Side-chain edits in a minibinder designed against ThsB

The target is a TIR-like domain-containing ThsB protein from Thoeris, a bacterial antiphage defence system.

Target sequence: MTKRQVFFSFHYDNDNWRAGQVRKMGKVDSSSTFSDNDWEEVKEKSESKIKEWIDEQLNKRSCLVVLIGEKTANRKWINYEIKKAYELNKGIVGIYIHKLKNSSGEQDNKGENPFDYLILKGEKLSKNVKCFDSGYSSSKYVYSDIKDNIEDLIEHGIEHKPPTW

The starting binder has 79 residues: NLEEAPEKAFDQLVAIFQTSDLSDDDFDLAMDILDRIDDGGMKPEEVEAEFKKHGIDLSNPKFREAYEVLKKLAEKFNQ

Computed backbone of the complex, before any changes:
Amino acid sequence: MTKRQVFFSFHYDNDNWRAGQVRKMGKVDSSSTFSDNDWEEVKEKSESKIKEWIDEQLNKRSCLVVLIGEKTANRKWINYEIKKAYELNKGIVGIYIHKLKNSSGEQDNKGENPFDYLILKGEKLSKNVKCFDSGYSSSKYVYSDIKDNIEDLIEHGIEHKPPTW
Amino acid sequence: NLEEAPEKAFDQLVAIFQTSDLSDDDFDLAMDILDRIDDGGMKPEEVEAEFKKHGIDLSNPKFREAYEVLKKLAEKFNQ
């Protein structure tokens, strides 16, 4: 089966090292995500150009995968990406990555569910989005646990998209 | 101690691969070997044989680093 084309959404400064680990699992195709494609260069451009880029990248993907760290929830551009994926009727899932280590060897605390911050039709989006949260405490086992589950999670998200009405 | 050694080896492999041009498939192989050492106590000479089986070029410094991490882990588990 061909790998799913996904859009990874994450807090770059806090979680880029963790996101790299998820990418290295080799289970999805995410090689041209916004967060890895020079957030600093995009930040130097107008908001309309940032939105245009995000929209273009999301249109090419089947699923938005929010990599949830300690500081992920309620971030402006992550919220935009979530809302756009919903509007485009894409799969939407979350993966808690706070137990993967950063480049300094540190794990983080579990952050808020970012899907709690979008209210659609009077309901939190989180009620309709599946998130995977490994039960292991060791970063190695968390890595393996995510790797073993990520494909099924994404297929579930594509098959059970949040209602658009 | 032996309970922490696989996690430290994992951290080292992540650092090696995230600072290199090595492929995701190569990382997957390294992780498979790490898991097999952790699970079944794979011998150090079996680590070398597994890299050789997959055509890994140990003259590449980053592959050499990954191999040495895994060999040391296997040696520790066989002491």

The site comprises a helical stretch of the target from Trp17 to Lys24, a loop from Lys101 to Gly105, and Ser138 with the helix that follows it to Lys147. Two binder helices face this lysine-rich surface. All structures and binding changes described here are computed, and none is confirmed by measurement. Each candidate carries edits to the current lead, initially the starting binder, and is compared with it.

The first candidate, Val14Phe/Ala15Ile, is predicted to weaken binding. In the binder's first helix, Phe14 extends valine's contacts with target Trp17 and Gln21 to Gly20 and Lys24, and Ile15 settles against Trp17. However, binder Gln18 and Leu22 lose hydrogen bonds to target Trp17 and Lys24, respectively, suggesting that the added bulk displaces neighbouring polar contacts.

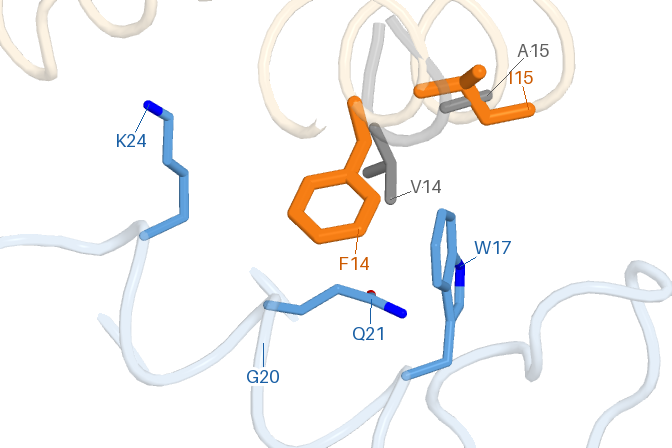
Val14Phe/Ala15Ile beside target Trp17, Gly20, Gln21 and Lys24, with old side chains gray, new ones orange and target residues blue. Throughout, dashed lines are the polar contacts of just the one model drawn; the text goes by what most predictions agree on, which may be fewer bonds.

Phe17Trp/Gln18Ser is expected to reduce affinity. The tryptophan rests against target Lys24, which phenylalanine only grazed, but Ser18 lacks glutamine's hydrogen bonds to the backbone of target Trp17 and Gln21, probably because it is too short. Lys24 also loses its salt bridge to binder Asp24 and its hydrogen bond to binder Leu22.

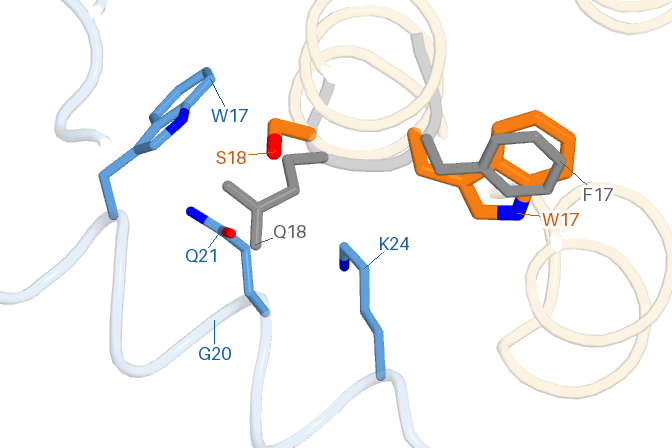
Phe17Trp/Gln18Ser with target Trp17, Gly20, Gln21 and Lys24.

Met31Phe, in the second helix, is predicted to improve binding and becomes the current lead. Methionine contacted target Tyr143, whereas phenylalanine also reaches Lys140 and Ser144. A broad, rigid ring plausibly fits better between the tyrosine and the lysine's hydrocarbon stem. Binder Phe17 also gains contact with target Lys24, while Leu22 loses its hydrogen bond there.

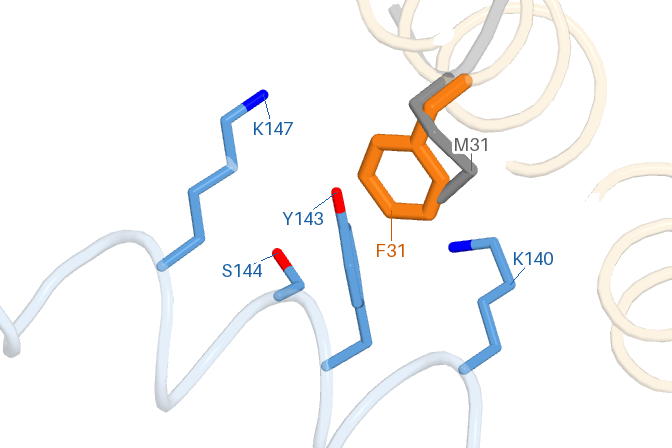
Met31Phe with target Lys140, Tyr143, Ser144 and Lys147.

With Glu7Asp/Asp38Glu, the modelled interaction gets weaker. Glu7, in the first helix, formed a salt bridge with target Lys101 and hydrogen bonds with Ser139; here the shorter Asp7 bonds only to Ser138. Glu38, in the second helix, preserves aspartate's salt bridge to target Lys140 and hydrogen bond to Tyr141. The losses around position 7 may explain the result, although neither edit is isolated.

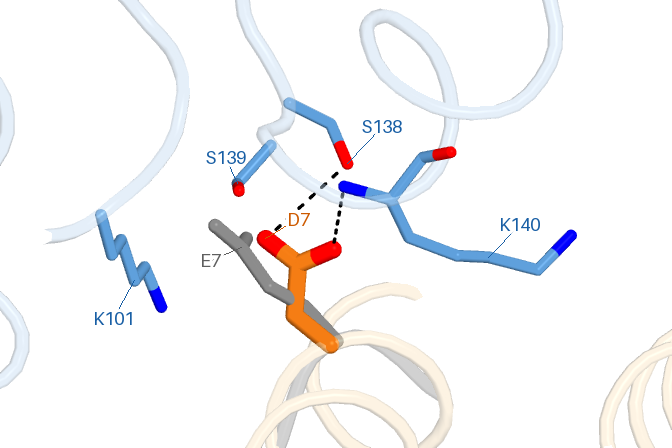
Glu7Asp with target Lys101, Ser138, Ser139 and Lys140.

Glu7Asp/Val14Leu is predicted to impair binding. This time Asp7 keeps the salt bridge to target Lys101 and hydrogen bonds to Ser138, Ser139 and the Lys140 backbone. Leu14 retains valine's contact with target Gln21 but loses Trp17, which may be the more costly change.

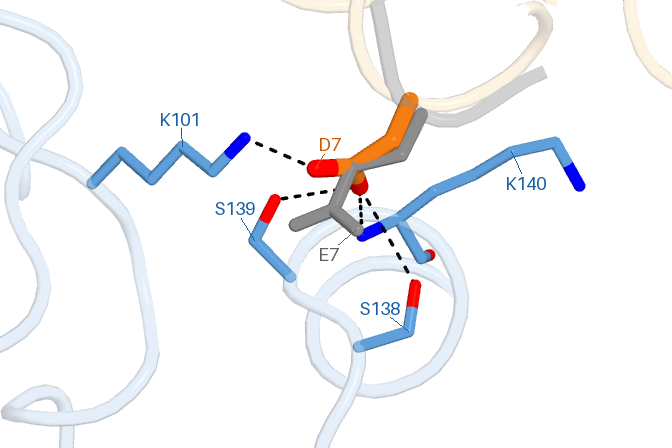
Glu7Asp beside target Lys101 and the Ser138 to Lys140 segment.

Glu7His/Phe10Lys is predicted to be highly damaging. The binder can no longer be placed reliably, so its new contacts are unknown. The edits remove both the acid paired with target Lys101 and the ring lying against Ser139, Lys140 and Tyr143. They also bring positive charge to a lysine-rich surface, where repulsion is plausible.

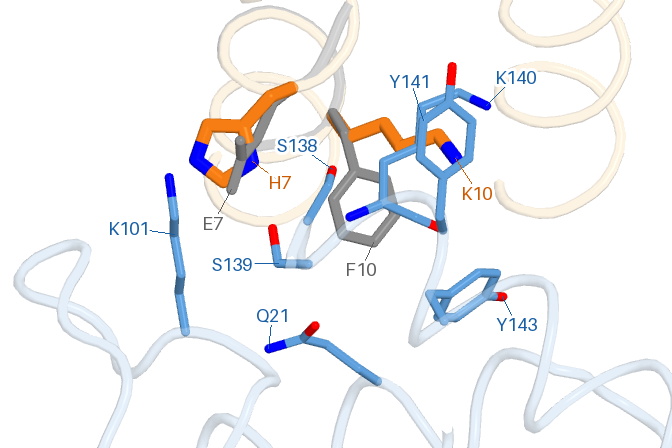
Glu7His/Phe10Lys laid onto the earlier design's pose, with target residues including Lys101, Ser139, Lys140 and Tyr143.

Asp11Phe is expected to reduce affinity sharply. It removes a salt bridge between the first helix and target Lys101, and the modelled binding position is too uncertain to show what the ring does instead.

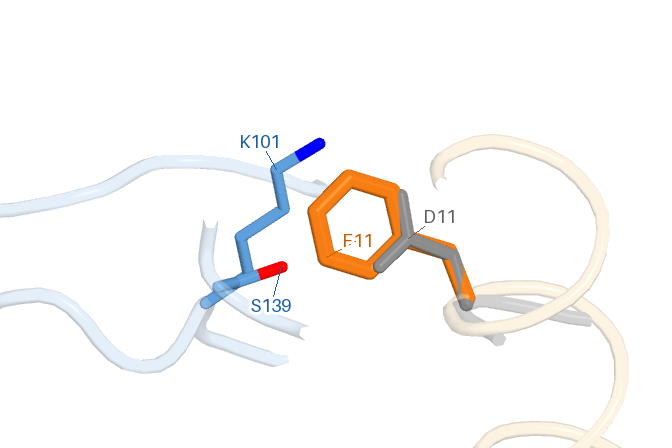
Asp11Phe laid onto the earlier design's pose, with target Lys101 and Ser139.

Pro6Ser/Asp11Phe is predicted to strengthen binding, and both edits join Phe31 in the current lead. Phe11 trades the Lys101 salt bridge for contact with target Ser103, Ser104 and Gly105, whose small residues can let a ring approach the backbone. Ser6 only brushes target Lys140, where proline sat closely. Binder Glu7 gains a hydrogen bond to the Lys140 backbone, while Asp35 loses its salt bridge to that lysine. Only position 6 differs from the previous candidate, so Phe11 depends on this companion edit, perhaps because removing proline lets the helix adjust.

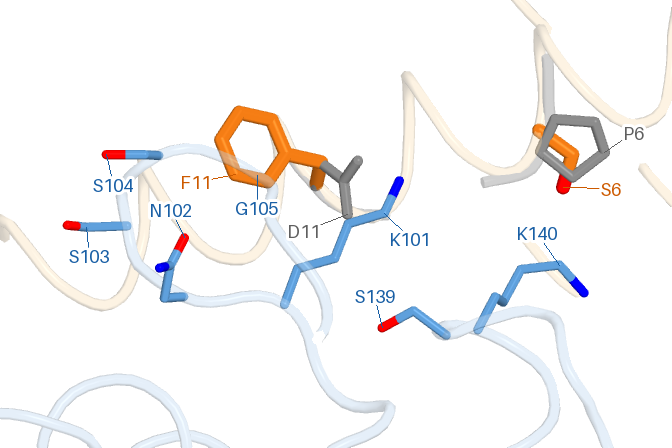
Pro6Ser/Asp11Phe with the target's Lys101 to Gly105 loop, Ser139 and Lys140.

Glu7Gly is predicted to weaken binding greatly. Glycine cannot supply the salt bridge to target Lys101 or the side-chain hydrogen bonds to Ser138 through Lys140. The binder adopts another pose, with Gly7 just grazing target Trp53, which suggests that the acid helps fix its position.

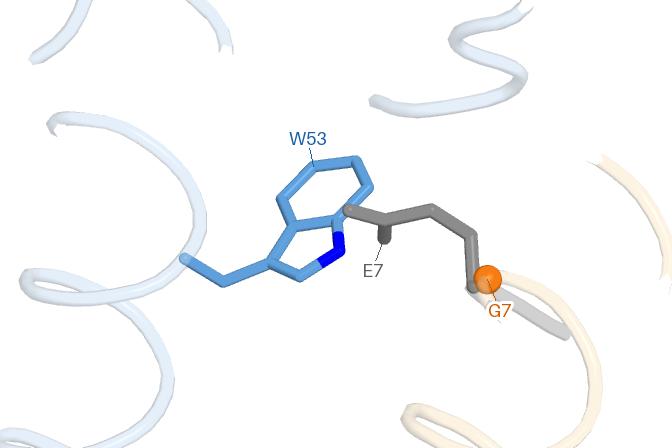
Glu7Gly near target Trp53, with the old binder laid onto the new pose.

With Phe31Ser, the modelled interaction gets much weaker. Serine has no persistent contact with the target, leaving the patch formed by Lys140, Tyr143 and Ser144 without its ring. The predicted order of phenylalanine, then methionine, then serine is consistent with a need for broad hydrophobic coverage.

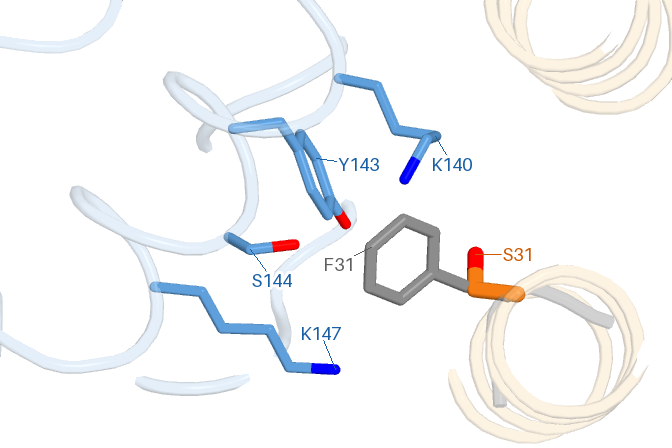
Phe31Ser with target Lys140, Tyr143, Ser144 and Lys147.

Val14Leu alone is predicted to impair binding severely. Leucine again touches target Gln21 but not Trp17, and binder Phe11 shifts from target Ser104 toward Lys101. These modest changes do not fully explain the size of the effect, but together with the Phe14 candidate they suggest that compact valine fits best.

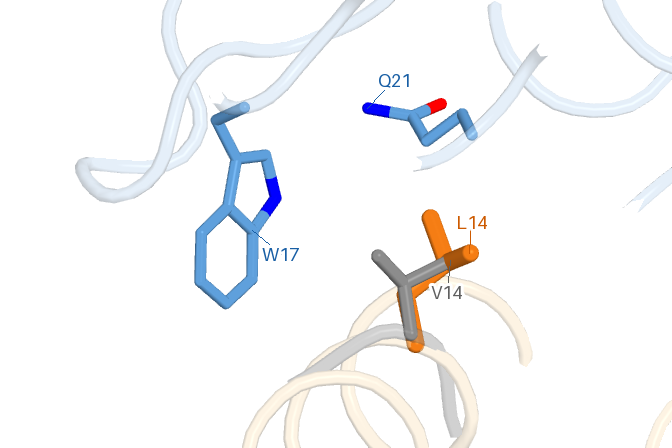
Val14Leu with target Trp17 and Gln21.

Gln18Glu is expected to reduce affinity substantially. Glutamine lay against target Trp17 and Gly20 and hydrogen bonded to the Trp17 backbone. Glutamate is similar in size but cannot donate a hydrogen bond to a backbone carbonyl. That may explain why the binder moves to a different pose, with Glu18 against target Val42, Lys43 and Ser46.

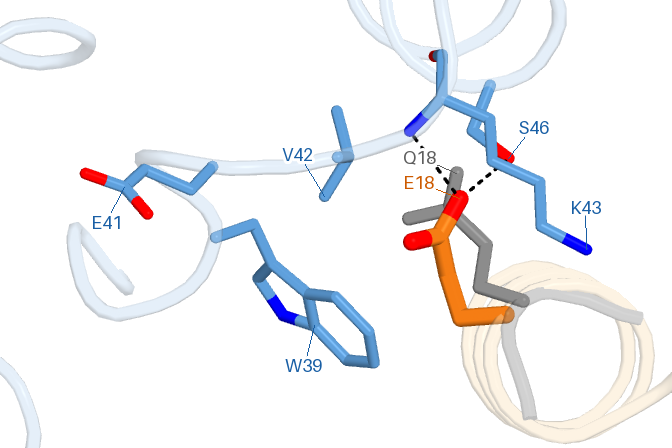
Gln18Glu with target residues including Val42, Lys43 and Ser46, with the old binder laid onto the new pose.

Ser6Ala/Glu7Asp is predicted to be advantageous and becomes the current lead. Ala6 gives up serine's marginal contact with target Lys140, though alanine generally stabilizes helices. Asp7 preserves the salt bridge to target Lys101 and the hydrogen bonds to Ser138 and the backbone of Ser139 and Lys140. Binder Glu3, Phe10 and Phe11 gain contacts with target Tyr141, Ser139 and Lys101, respectively, while Phe31 loses Ser144. The helix may seat more closely, but neither edit can be credited alone.

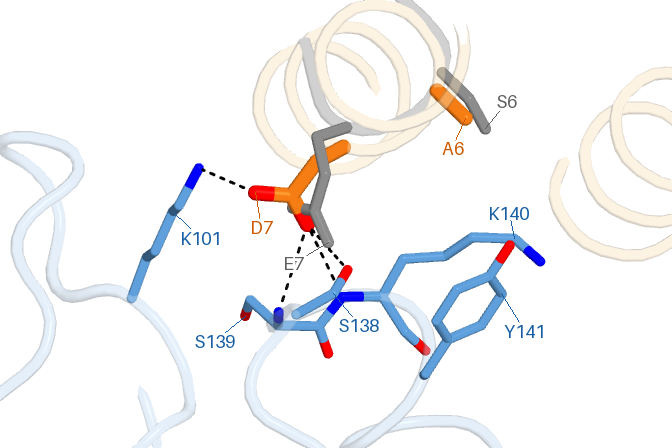
Ser6Ala/Glu7Asp with target Lys101 and Ser138 through Tyr141.

Phe11Tyr/Asp38Arg is predicted to be very damaging. The pose changes: Tyr11 leaves the target's Lys101 loop for Tyr12, Phe34, Asp36 and Trp39, and Arg38 lies against target Trp53, near the like charge of Lys60. Reversing the charge that paired with target Lys140 is a plausible cause, though the added hydroxyl at position 11 may contribute.

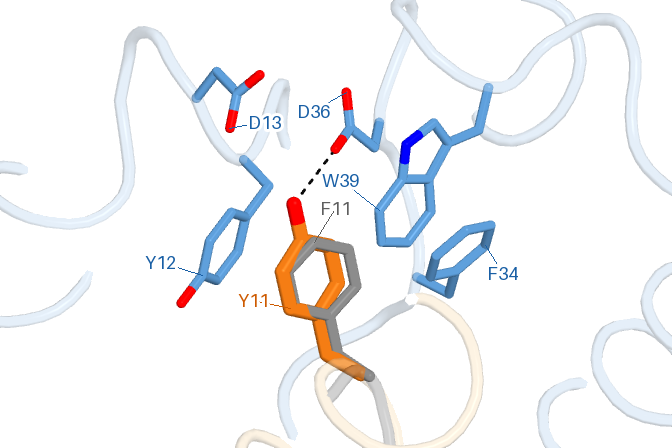
Phe11Tyr with target residues including Tyr12, Phe34, Asp36 and Trp39, with the old binder laid onto the new pose.

Phe11Thr/Phe17Asp is predicted to weaken binding considerably. Thr11 hydrogen bonds to target Lys101 but no longer covers Ser103 through Gly105. Asp17 adds a salt bridge to target Lys24, which phenylalanine simply lay against, while binder Gln18 loses its bond to the target Gln21 backbone. The new polar contacts apparently do not compensate for the lost rings.

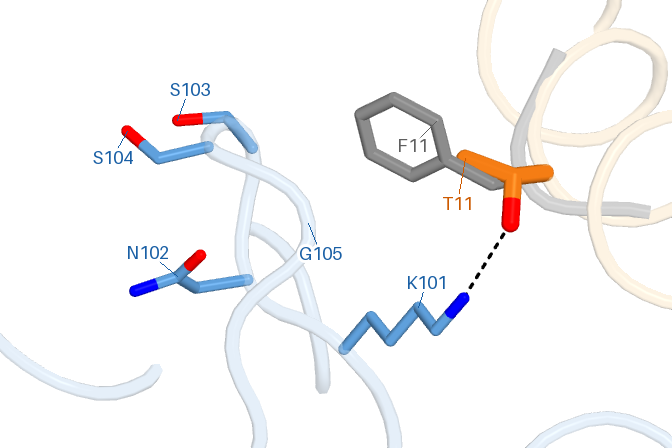
Phe11Thr with the target loop from Lys101 to Gly105.

The best design overall carries Pro6Ala/Glu7Asp/Asp11Phe/Met31Phe. It is predicted to bind far more strongly than the starting binder, and its interface is modelled with confidence.

Final sequence: NLEEAADKAFFQLVAIFQTSDLSDDDFDLAFDILDRIDDGGMKPEEVEAEFKKHGIDLSNPKFREAYEVLKKLAEKFNQ

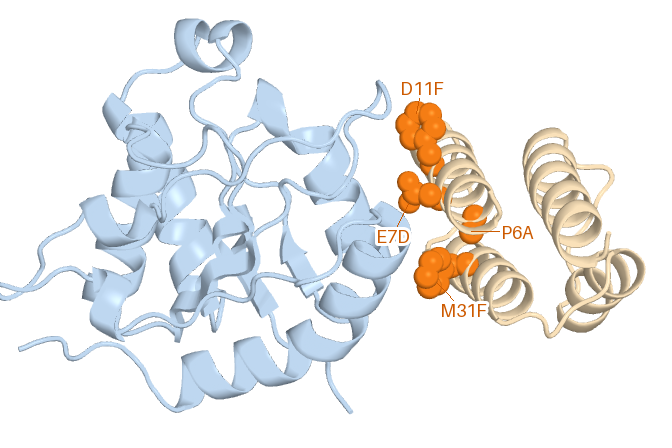
The final complex, with the target pale blue, the binder pale orange and side chains that differ from the start as orange spheres.

For this target, the predictions favor aromatic contacts bordered by acids. Binder Phe10 and Phe31 lie against target Lys140 and Tyr143, supported by Phe27 and Leu34, and Phe11 covers the target's Lys101 to Gly105 loop when position 6 is serine or alanine. Position 7 needs an acid linking target Lys101 to the Ser138 to Lys140 segment, with aspartate favored only alongside Ala6 and Phe11 among the combinations tried. Binder Asp24 pairs with target Lys24, Asp28 with Lys147, and Asp35 and Asp38 with Lys140. Near target Trp17 and Gln21, compact Val14 and hydrogen-bond-donating Gln18 are preferred.

The predictions argue against larger residues at position 14, an acid at 18, glycine at 7, a small polar residue at 31, and Phe11 combined with Pro6. On the less direct evidence of paired edits, they also disfavor positive charges at 10 or 38, shortening Gln18, and exchanging the rings at 11 and 17 for small polar side chains.